# Editing a nanobody against a soluble P-type ATPase

The target is a soluble P-type ATPase from Negativicutes, possibly a single domain of the protein.

Target sequence: MISVQLPNGRQYEFRHVVFDYDGTLAEEGRMSDEARQLLAELAAKTHVAVITADTFGLAHQELAAVPEVELIILAAGQDGTEKARCIQEWGAEHTVVVGNGVNDQPMFFIAGLKICVLGPEGASTGVLAAANIVVRSPADAIRLLLNSKRLIAILRT

Starting nanobody, numbered sequentially along the chain: QVQLVESGGGLVQTGGSLRLSCAASGRTSSTYSMGWFRQAPGKEREFVSSIYVDGDSTFYANSVKGRFTISRDNAKNTVYLQMNSLKAEDTAVYYCAAIESLIAYSSRSKFYDYWGQGTQVTVSS

Backbone model:
């Protein structure tokens, strides 16, 4: 579980972190070793899932060394409503979502904390507008979630 | 409704092979992913392998990769698991399962809507 207490008294408790894969954790379907290691560190602290359309077909292979992470691959042609349904069942208010694409927008609208990765593959304007936090890389997103001081600094009023 | 019936289980020596079959009947046009789980005595049910309706998108647990091969015959609504180089730790009840929803892959049993009764595989030394 990830717990954050803001100076103004607002408190967050997150039990789930959900990542999109392509354009978020990966560039052209591949993850860096750094991101993979940070993802494993995060999965030791809380439930971590990757829910993806798997555009390049590499997600299963690239996450094989991180079995702690739950991988869900969506059928072709999905519009992201299945991502939102998954986090609703887990408790959307206790879920952090990390994404970049149009099919992440449904889960961004309902999640407790929304992190947009504005990386080399870009991000949809809808995700960017809905985000609480924007980062340049998946490693930066994971480091925020591992380091409460950074997270407090961004979210404080 | 979809009914799944497994066959092909049995007793085999270490290093041997078995081929499991899972025949689907009923509303089979709504089963997009089909696969296999197994449960050894005193252990939790675990993912073995799955195949998407395209017949080509296949997924394997690390413990069986390279030894087991999943295939699908959509004309017969049947999924096969070819199990080679069997080991004692492969001893379990093998369950066929299917996903009705639009998920192509999950290793979590909760995403599988239909289940067979299971077929016993016993690997002896």
């Amino acid at each position: 579980m990830i717990s954050v207490q803001l100076p103004n008294g607002r408190q967050y408790e997150f039990r789930h972190v959900v990542f999109d894969y392509d354009g978020t954790l990966a560039e052209e379907g591949r993850m860096s070793d750094e991101a993979r290691q940070l993802l494993a560190e995060l999965a030791a602290k809380t439930h971590v899932a990757v829910i993806t359309a798997d555009t390049f077909g590499l997600a299963h292979q690239e996450l094989a060394a991180v079995p702690e992470v739950e991988l869900i691959i969506l059928a072709a042609g999905q519009d992201g409503t299945e991502k939102a349904r998954c986090i609703q069942e887990w408790g959307a208010e206790h879920t952090v979502v990390v994404g970049n694409g149009v099919n992440d927008q449904p889960m961004f609208f309902i999640a407790g904390l929304k992190i947009c990765v504005l990386g080399p593959e870009g991000a949809s304007t809808g995700v960017l507008a809905a985000a609480n936090i924007v980062v340049r890389s998946p490693a930066d997103a994971i480091r925020l979630l591992l380091n409460s001081k950074r997270l407090i600094a961004i979210l404080r009023t | 409704q979809v009914q799944l019936v497994e066959s092909g289980g049995g007793l085999v020596q270490t290093g041997g092979s078995l081929r499991l079959s899972c025949a689907a009947s009923g509303r089979t046009s709504s089963t997009y992913s089909m696969g296999w789980f197994r449960q050894a005595p005193g252990k939790e049910r675990e993912f073995v392998s799955s195949i998407y309706v395209d017949g080509d998108s296949t997924f394997y647990a690390n413990s069986v990769k390279g030894r087991f091969t999943i295939s699908r015959d959509n004309a017969k609504n049947t999924v096969y698991l070819q199990m080679n180089s069997l080991k004692a730790e492969d001893t379990a009840v093998y369950y066929c399962a299917a996903i009705e929803s639009l998920i192509a892959y999950s290793s979590r049993s909760k995403f599988y809507d239909y289940w067979g009764q299971g077929t016993q595989v016993t690997v002896s030394s």

The structures and binding effects described here may be plausible, but all of them are computed and none is measured.

## D54G

Replacing the binder's D54, in CDR2, with glycine is predicted to be beneficial, and this variant becomes the working design. Neither residue makes a steady contact with the target. The one gain is in CDR3, where binder L102 forms a backbone hydrogen bond to target Q78. Removing a charge or freeing the CDR2 backbone may help indirectly, but the contacts do not settle the cause.

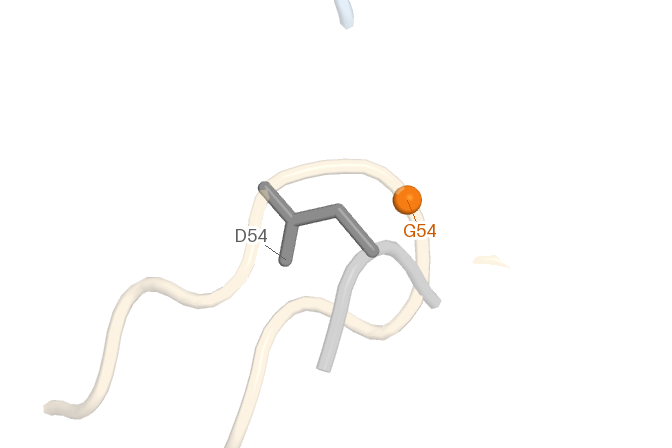
D54G, with the old side chain in gray and the new in orange; target residues, blue in these close-ups, are too distant to be drawn here. The close-ups each come from a single predicted structure, whose polar contacts are dashed; the text goes by what most predictions agree on, which may be fewer bonds.

## L102A

With L102A in CDR3, predicted affinity is higher, so the edit is kept. Alanine retains the backbone hydrogen bond with target A75 and still rests against Q78, though the hydrogen bond to Q78 disappears. Elsewhere, binder Y32 gains contact with A75, while binder F111 loses contact with target C86. Leucine's bulk is evidently unnecessary, and trimming it may let the binder settle more comfortably against this target loop.

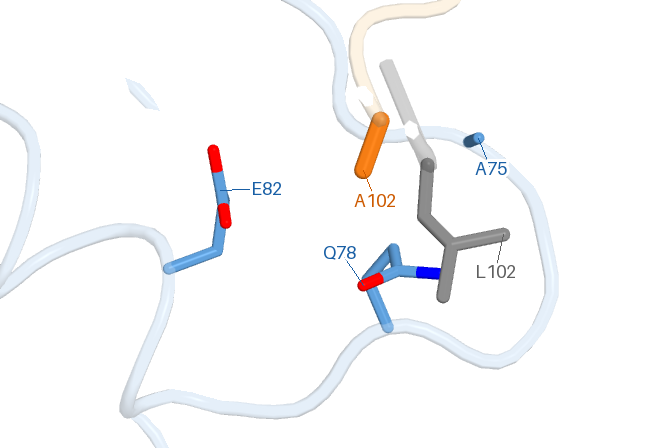
L102A beside target A75, Q78 and E82.

## S106G

The S106G variant is expected to be a much weaker binder and is set aside. This CDR3 serine only grazes target E70 and L71, and glycine still grazes L71. Binder A102 even gains a contact with target E82, so the contacts hardly explain the drop. Glycine allows many more backbone conformations, and it may loosen the stretch of CDR3 that pairs with the target's strand.

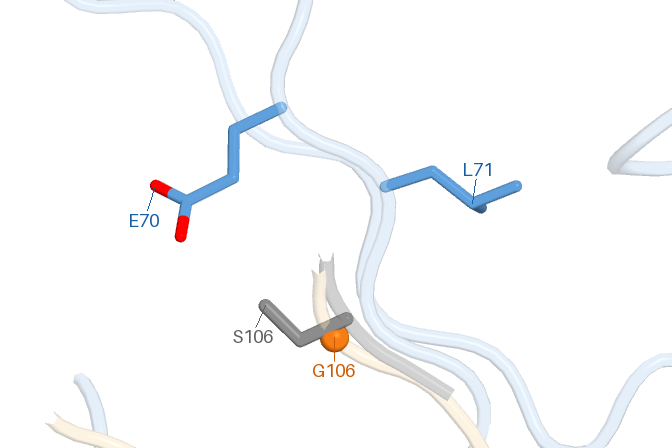
S106G with target E70 and L71.

## R108S

R108S, further along CDR3, is predicted to be neutral, and the working design keeps its arginine. R108 lies against target E70 and forms a salt bridge with it, whereas serine scarcely reaches that residue. Binder A102 again picks up target E82. The salt bridge appears dispensable, perhaps because charged groups on a protein surface are already well satisfied by water.

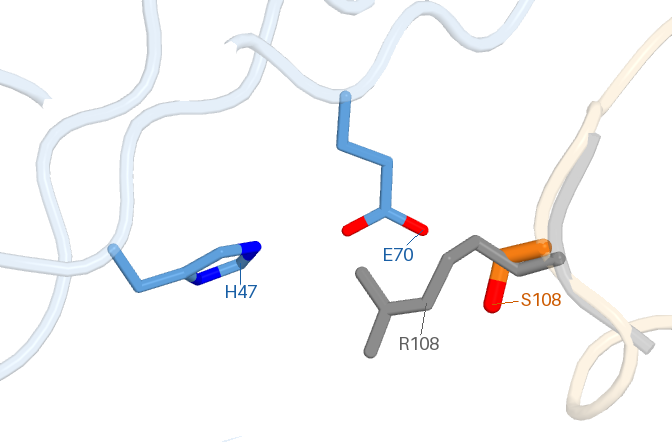
R108S with target H47 and E70.

## K110R

Predicted affinity is about the same after K110R in CDR3, which is not adopted. Lysine only brushes target W90, while arginine lies against W90 and E70 and forms a salt bridge with the latter. Binder S107 also gains hydrogen bonds and packing with target L71. However, binder R108 loses its own bridge to E70, and framework residue N62 loses a hydrogen bond to the backbone of target A64. The gains and losses seem to cancel.

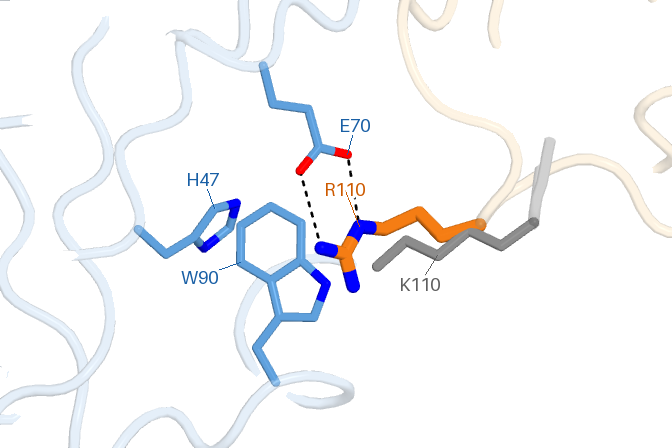
K110R with target H47, E70 and W90.

## G55D

G55D in CDR2 ranks higher and joins the working design. Neither glycine nor aspartate has a lasting contact with the target, so the interface offers no direct explanation. Together with D54G, the edit in effect moves the binder's aspartate one position along the loop. That order of residues may suit the turn of CDR2 better.

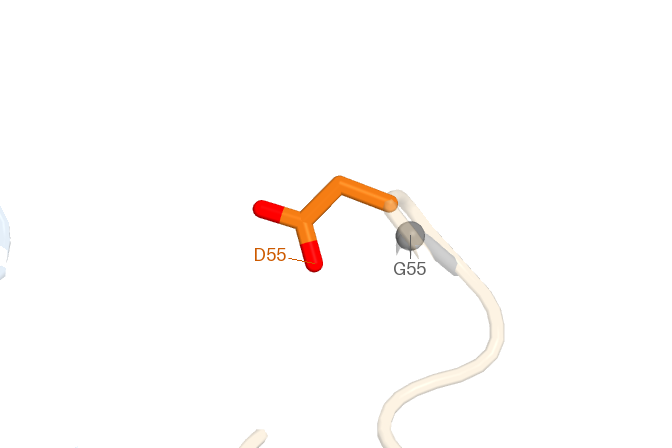
G55D, with no target residue near enough to be drawn.

## S57R

Arginine in place of the binder's S57 leaves predicted affinity essentially unchanged, and the working design stays as it is. Serine has no steady contact, but the longer arginine reaches from CDR2 to form a salt bridge with the target's D54. The attraction may only just repay the cost of immobilizing a flexible side chain and stripping water from both charges.

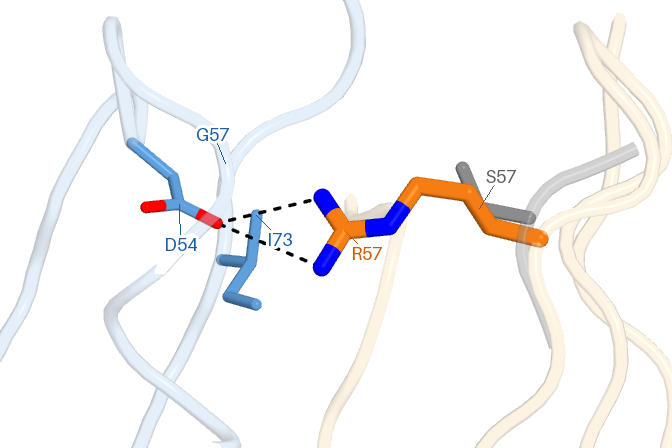
S57R with target D54, G57 and I73.

## Y52W

Y52W in CDR2 is predicted to be strongly deleterious and is dropped. Tyrosine sits against target A75 and hydrogen-bonds to the backbone of A76. Tryptophan keeps the A75 contact but loses the hydrogen bond, and binder Y32 also loses its contact with A75. This target loop seems to suit a ring of tyrosine's size that carries a well-placed hydroxyl.

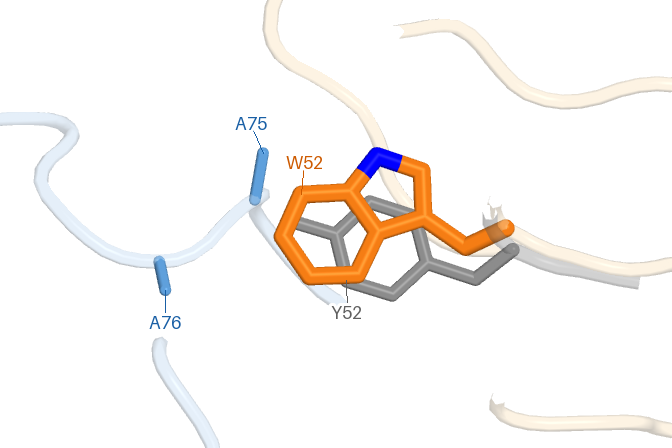
Y52W beside target A75 and A76.

## I103M

The I103M variant ranks far lower, so isoleucine stays in CDR3. Both side chains pack against target I72, and binder R108 gains a hydrogen bond to target H47, leaving no lost contact to blame. Shape is a possible cause. Isoleucine is compact, branches close to the backbone and favors an extended strand, whereas methionine is longer and more flexible.

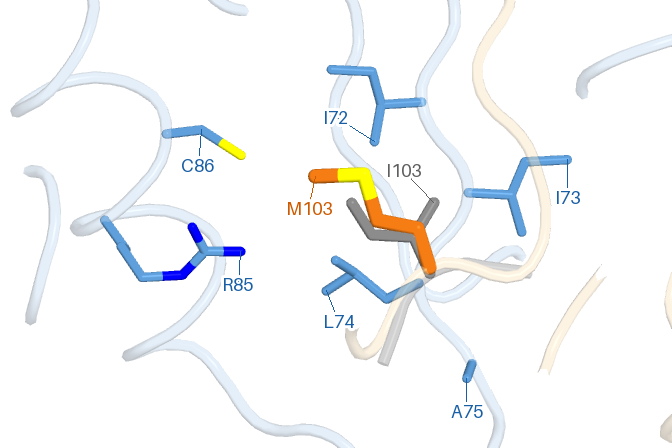
I103M with target I72, I73, L74, A75, R85 and C86.

## A104V

Predicted affinity is much lower with A104V, and this CDR3 edit is not carried forward. Valine preserves alanine's backbone hydrogen bonding and packing with target I73, and it also touches L74 and A75. Binder Y52, however, loses both its contact with A75 and its hydrogen bond to A76. The two extra methyl groups probably crowd a tight space and displace the tyrosine, costing more than the new packing provides.

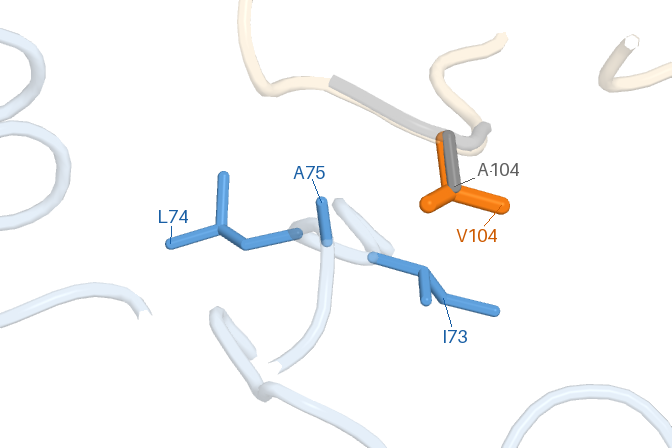
A104V with target I73, L74 and A75.

## Y105T/F111Y

Making Y105T and F111Y together in CDR3 gives a variant that is expected to be a much weaker binder, and neither edit is kept. In the working design, Y105 lies across target H60, L71 and I73 and pairs its backbone with I73, while F111 packs against target I72 and C86. The variant cannot be placed on the target with confidence, so its contacts are unknown.

Threonine would remove a broad aromatic surface, and tyrosine would put a hydroxyl into a largely nonpolar contact. Either could be harmful, and this variant cannot separate their effects.

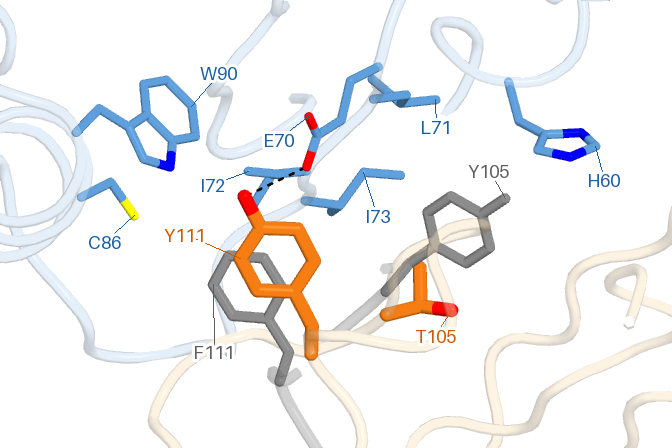
Y105T/F111Y with target H60, E70, L71, I72, I73, C86 and W90.

## F59Q

F59Q in CDR2 ranks much lower, and the working design retains phenylalanine. Its ring covers target H60 and I73, both of which binder Y105 also touches. With glutamine, the predicted binding arrangement becomes too uncertain to describe. A flexible polar amide is probably a poor substitute for a flat hydrophobic ring on this patch.

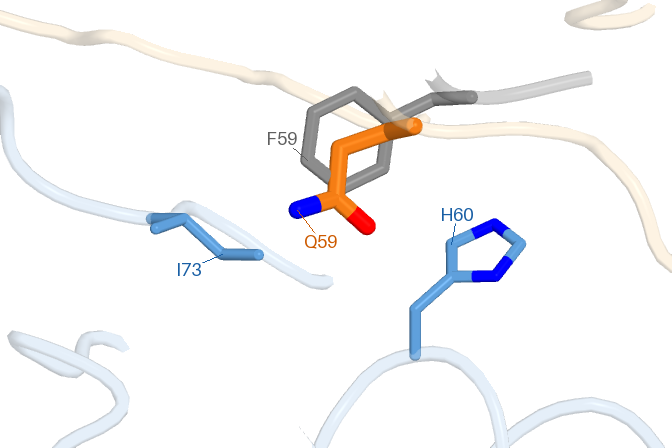
F59Q beside target H60 and I73.

## A102N

A102N is predicted to be neutral, so alanine remains at this CDR3 position. Asparagine makes the same backbone hydrogen bond with target A75 and the same contact with Q78. Taken with L102A, this suggests that the position works mainly through its backbone and accepts a modest side chain, polar or not, more readily than leucine.

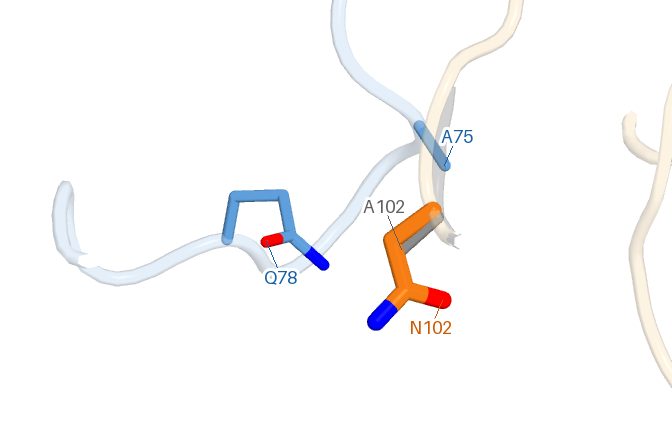
A102N with target A75 and Q78.

## Y52E

With glutamate replacing the binder's Y52, predicted affinity is lower, and the edit is left out. Tyrosine's packing on target A75 and hydrogen bond to A76 dwindle to glancing contacts. Glutamate has no ring to lay against A75, and its carboxylate cannot donate a hydrogen bond as a hydroxyl can. Both replacements at this position lose the bond to A76, which supports the inference that it matters.

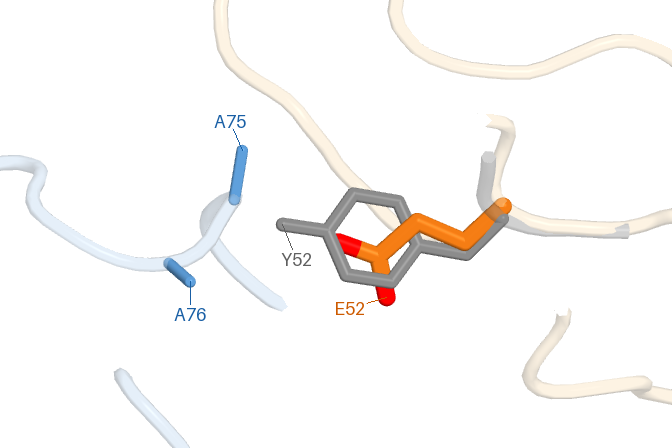
Y52E beside target A75 and A76.

## I103F

The I103F variant is expected to be a far weaker binder and is discarded. Phenylalanine keeps isoleucine's contact with target I72 and extends to L74 and C86, yet the larger contact area brings no benefit. Since methionine also fares badly, hydrophobicity alone seems insufficient. The site between the target's strand and helix probably needs isoleucine's compact, branched shape.

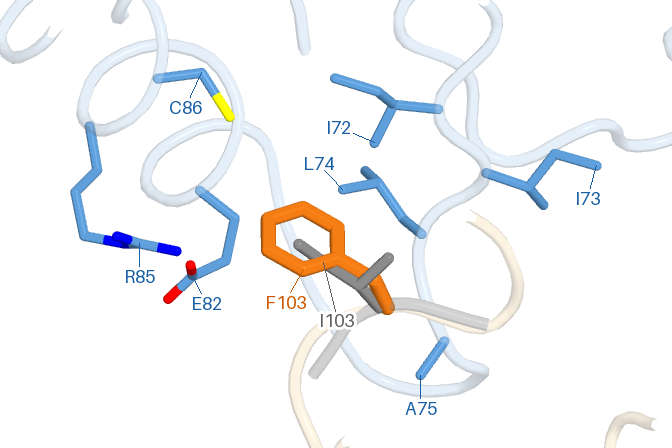
I103F with target I72, L74, C86 and neighboring residues.

## S106A

S106A ranks about level with the working design, which keeps serine. The serine lightly touches target L71 and I72, and alanine just L71. Nearby, binder S107 gains hydrogen bonds to L71, and binder R108 gains one to the backbone of target P67. The serine hydroxyl thus appears unnecessary. The contrast with S106G suggests that even a methyl side chain restrains the CDR3 backbone enough.

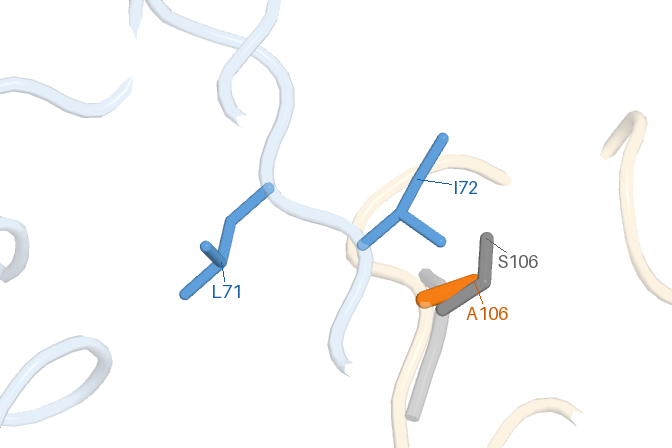
S106A with target L71 and I72.

## S57R/T58P

The paired CDR2 edits S57R/T58P are predicted to be beneficial, and both enter the working design. Where serine had no steady contact, binder R57 forms a salt bridge with target D54, rests against target G57 and hydrogen-bonds to that glycine's backbone. Binder position 58 stays clear of the target as either threonine or proline.

S57R alone was neutral on the same working design and made only the salt bridge, so the gain appears to require T58P. Proline may stiffen the backbone and aim the arginine. It is never tested alone, however, and could also help independently.

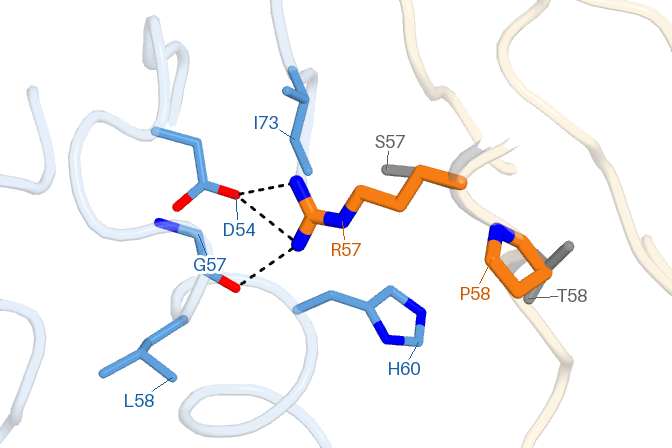
S57R/T58P with target D54, G57, L58, H60 and I73.

## R108Y

R108Y in CDR3 ranks lower and is not kept. Tyrosine still lies against target E70 but cannot form arginine's salt bridge. That loss is unlikely to be the whole explanation, because R108S also gave up the bridge and was neutral. A bulky, rigid ring may fit poorly beside this charged residue.

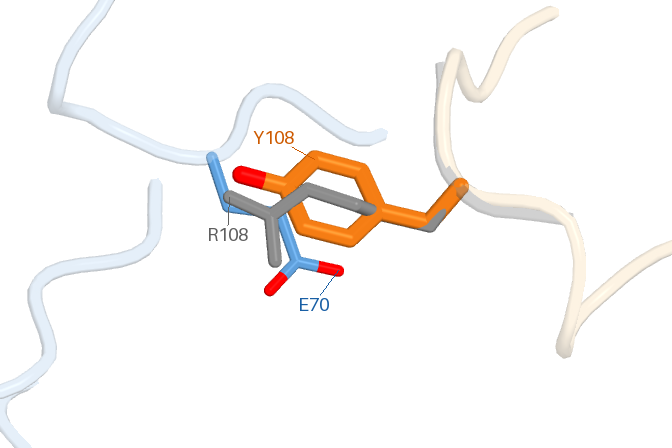
R108Y beside target E70.

## The final design: D54G/G55D/S57R/T58P/L102A

The best design overall carries five edits. It is expected to be a much stronger binder than the starting nanobody, and its interface is predicted with confidence.

Final sequence: QVQLVESGGGLVQTGGSLRLSCAASGRTSSTYSMGWFRQAPGKEREFVSSIYVGDDRPFYANSVKGRFTISRDNAKNTVYLQMNSLKAEDTAVYYCAAIESAIAYSSRSKFYDYWGQGTQVTVSS

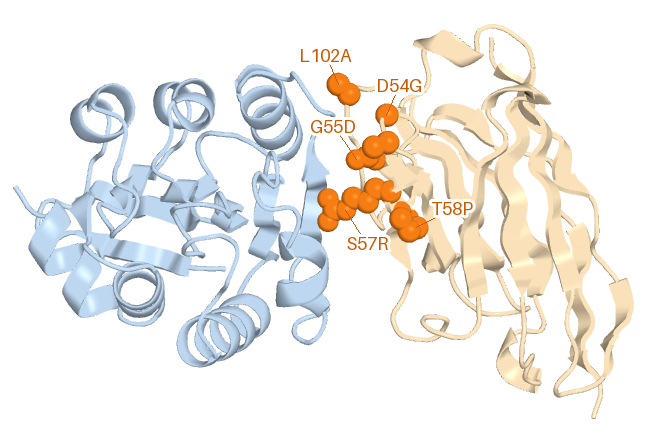
The whole final complex, with the target in pale blue, the binder in pale orange and side chains that differ from the start as orange spheres.

## What this target wants from a binder

The predictions favor a CDR3 that runs along the target's E70–L74 strand and the loop after it, with backbone hydrogen bonds from binder A104 and Y105 to target I73 and from binder A102 to target A75. Side-chain size matters along this stretch. The favored residues are alanine or asparagine at binder position 102, isoleucine at 103 against target I72, alanine at 104, and serine or alanine at 106.

Aromatic residues surround this core. Binder F59 and Y105 cover target H60 and I73, binder F111 covers I72 and C86, and binder Y32 and Y52 meet A75, with Y52 also hydrogen-bonding to A76. The evidence is direct for keeping Y52 and F59, while Y105 and F111 are supported only as a pair and Y32 is untested.

In the binder's CDR2, the predictions favor G54, D55 and the R57/P58 pair, although only the arginine makes steady contact with the target. Salt bridges alone count for little, whether to target D54 or E70.

The changes to avoid in the binder are extra bulk at 102 to 104, a long flexible side chain at 103, glycine at 106, tyrosine at 108, and any that costs the Y52 hydrogen bond or the F59 ring. On this surface, the predictions reward a well-fitting shape more reliably than added contacts.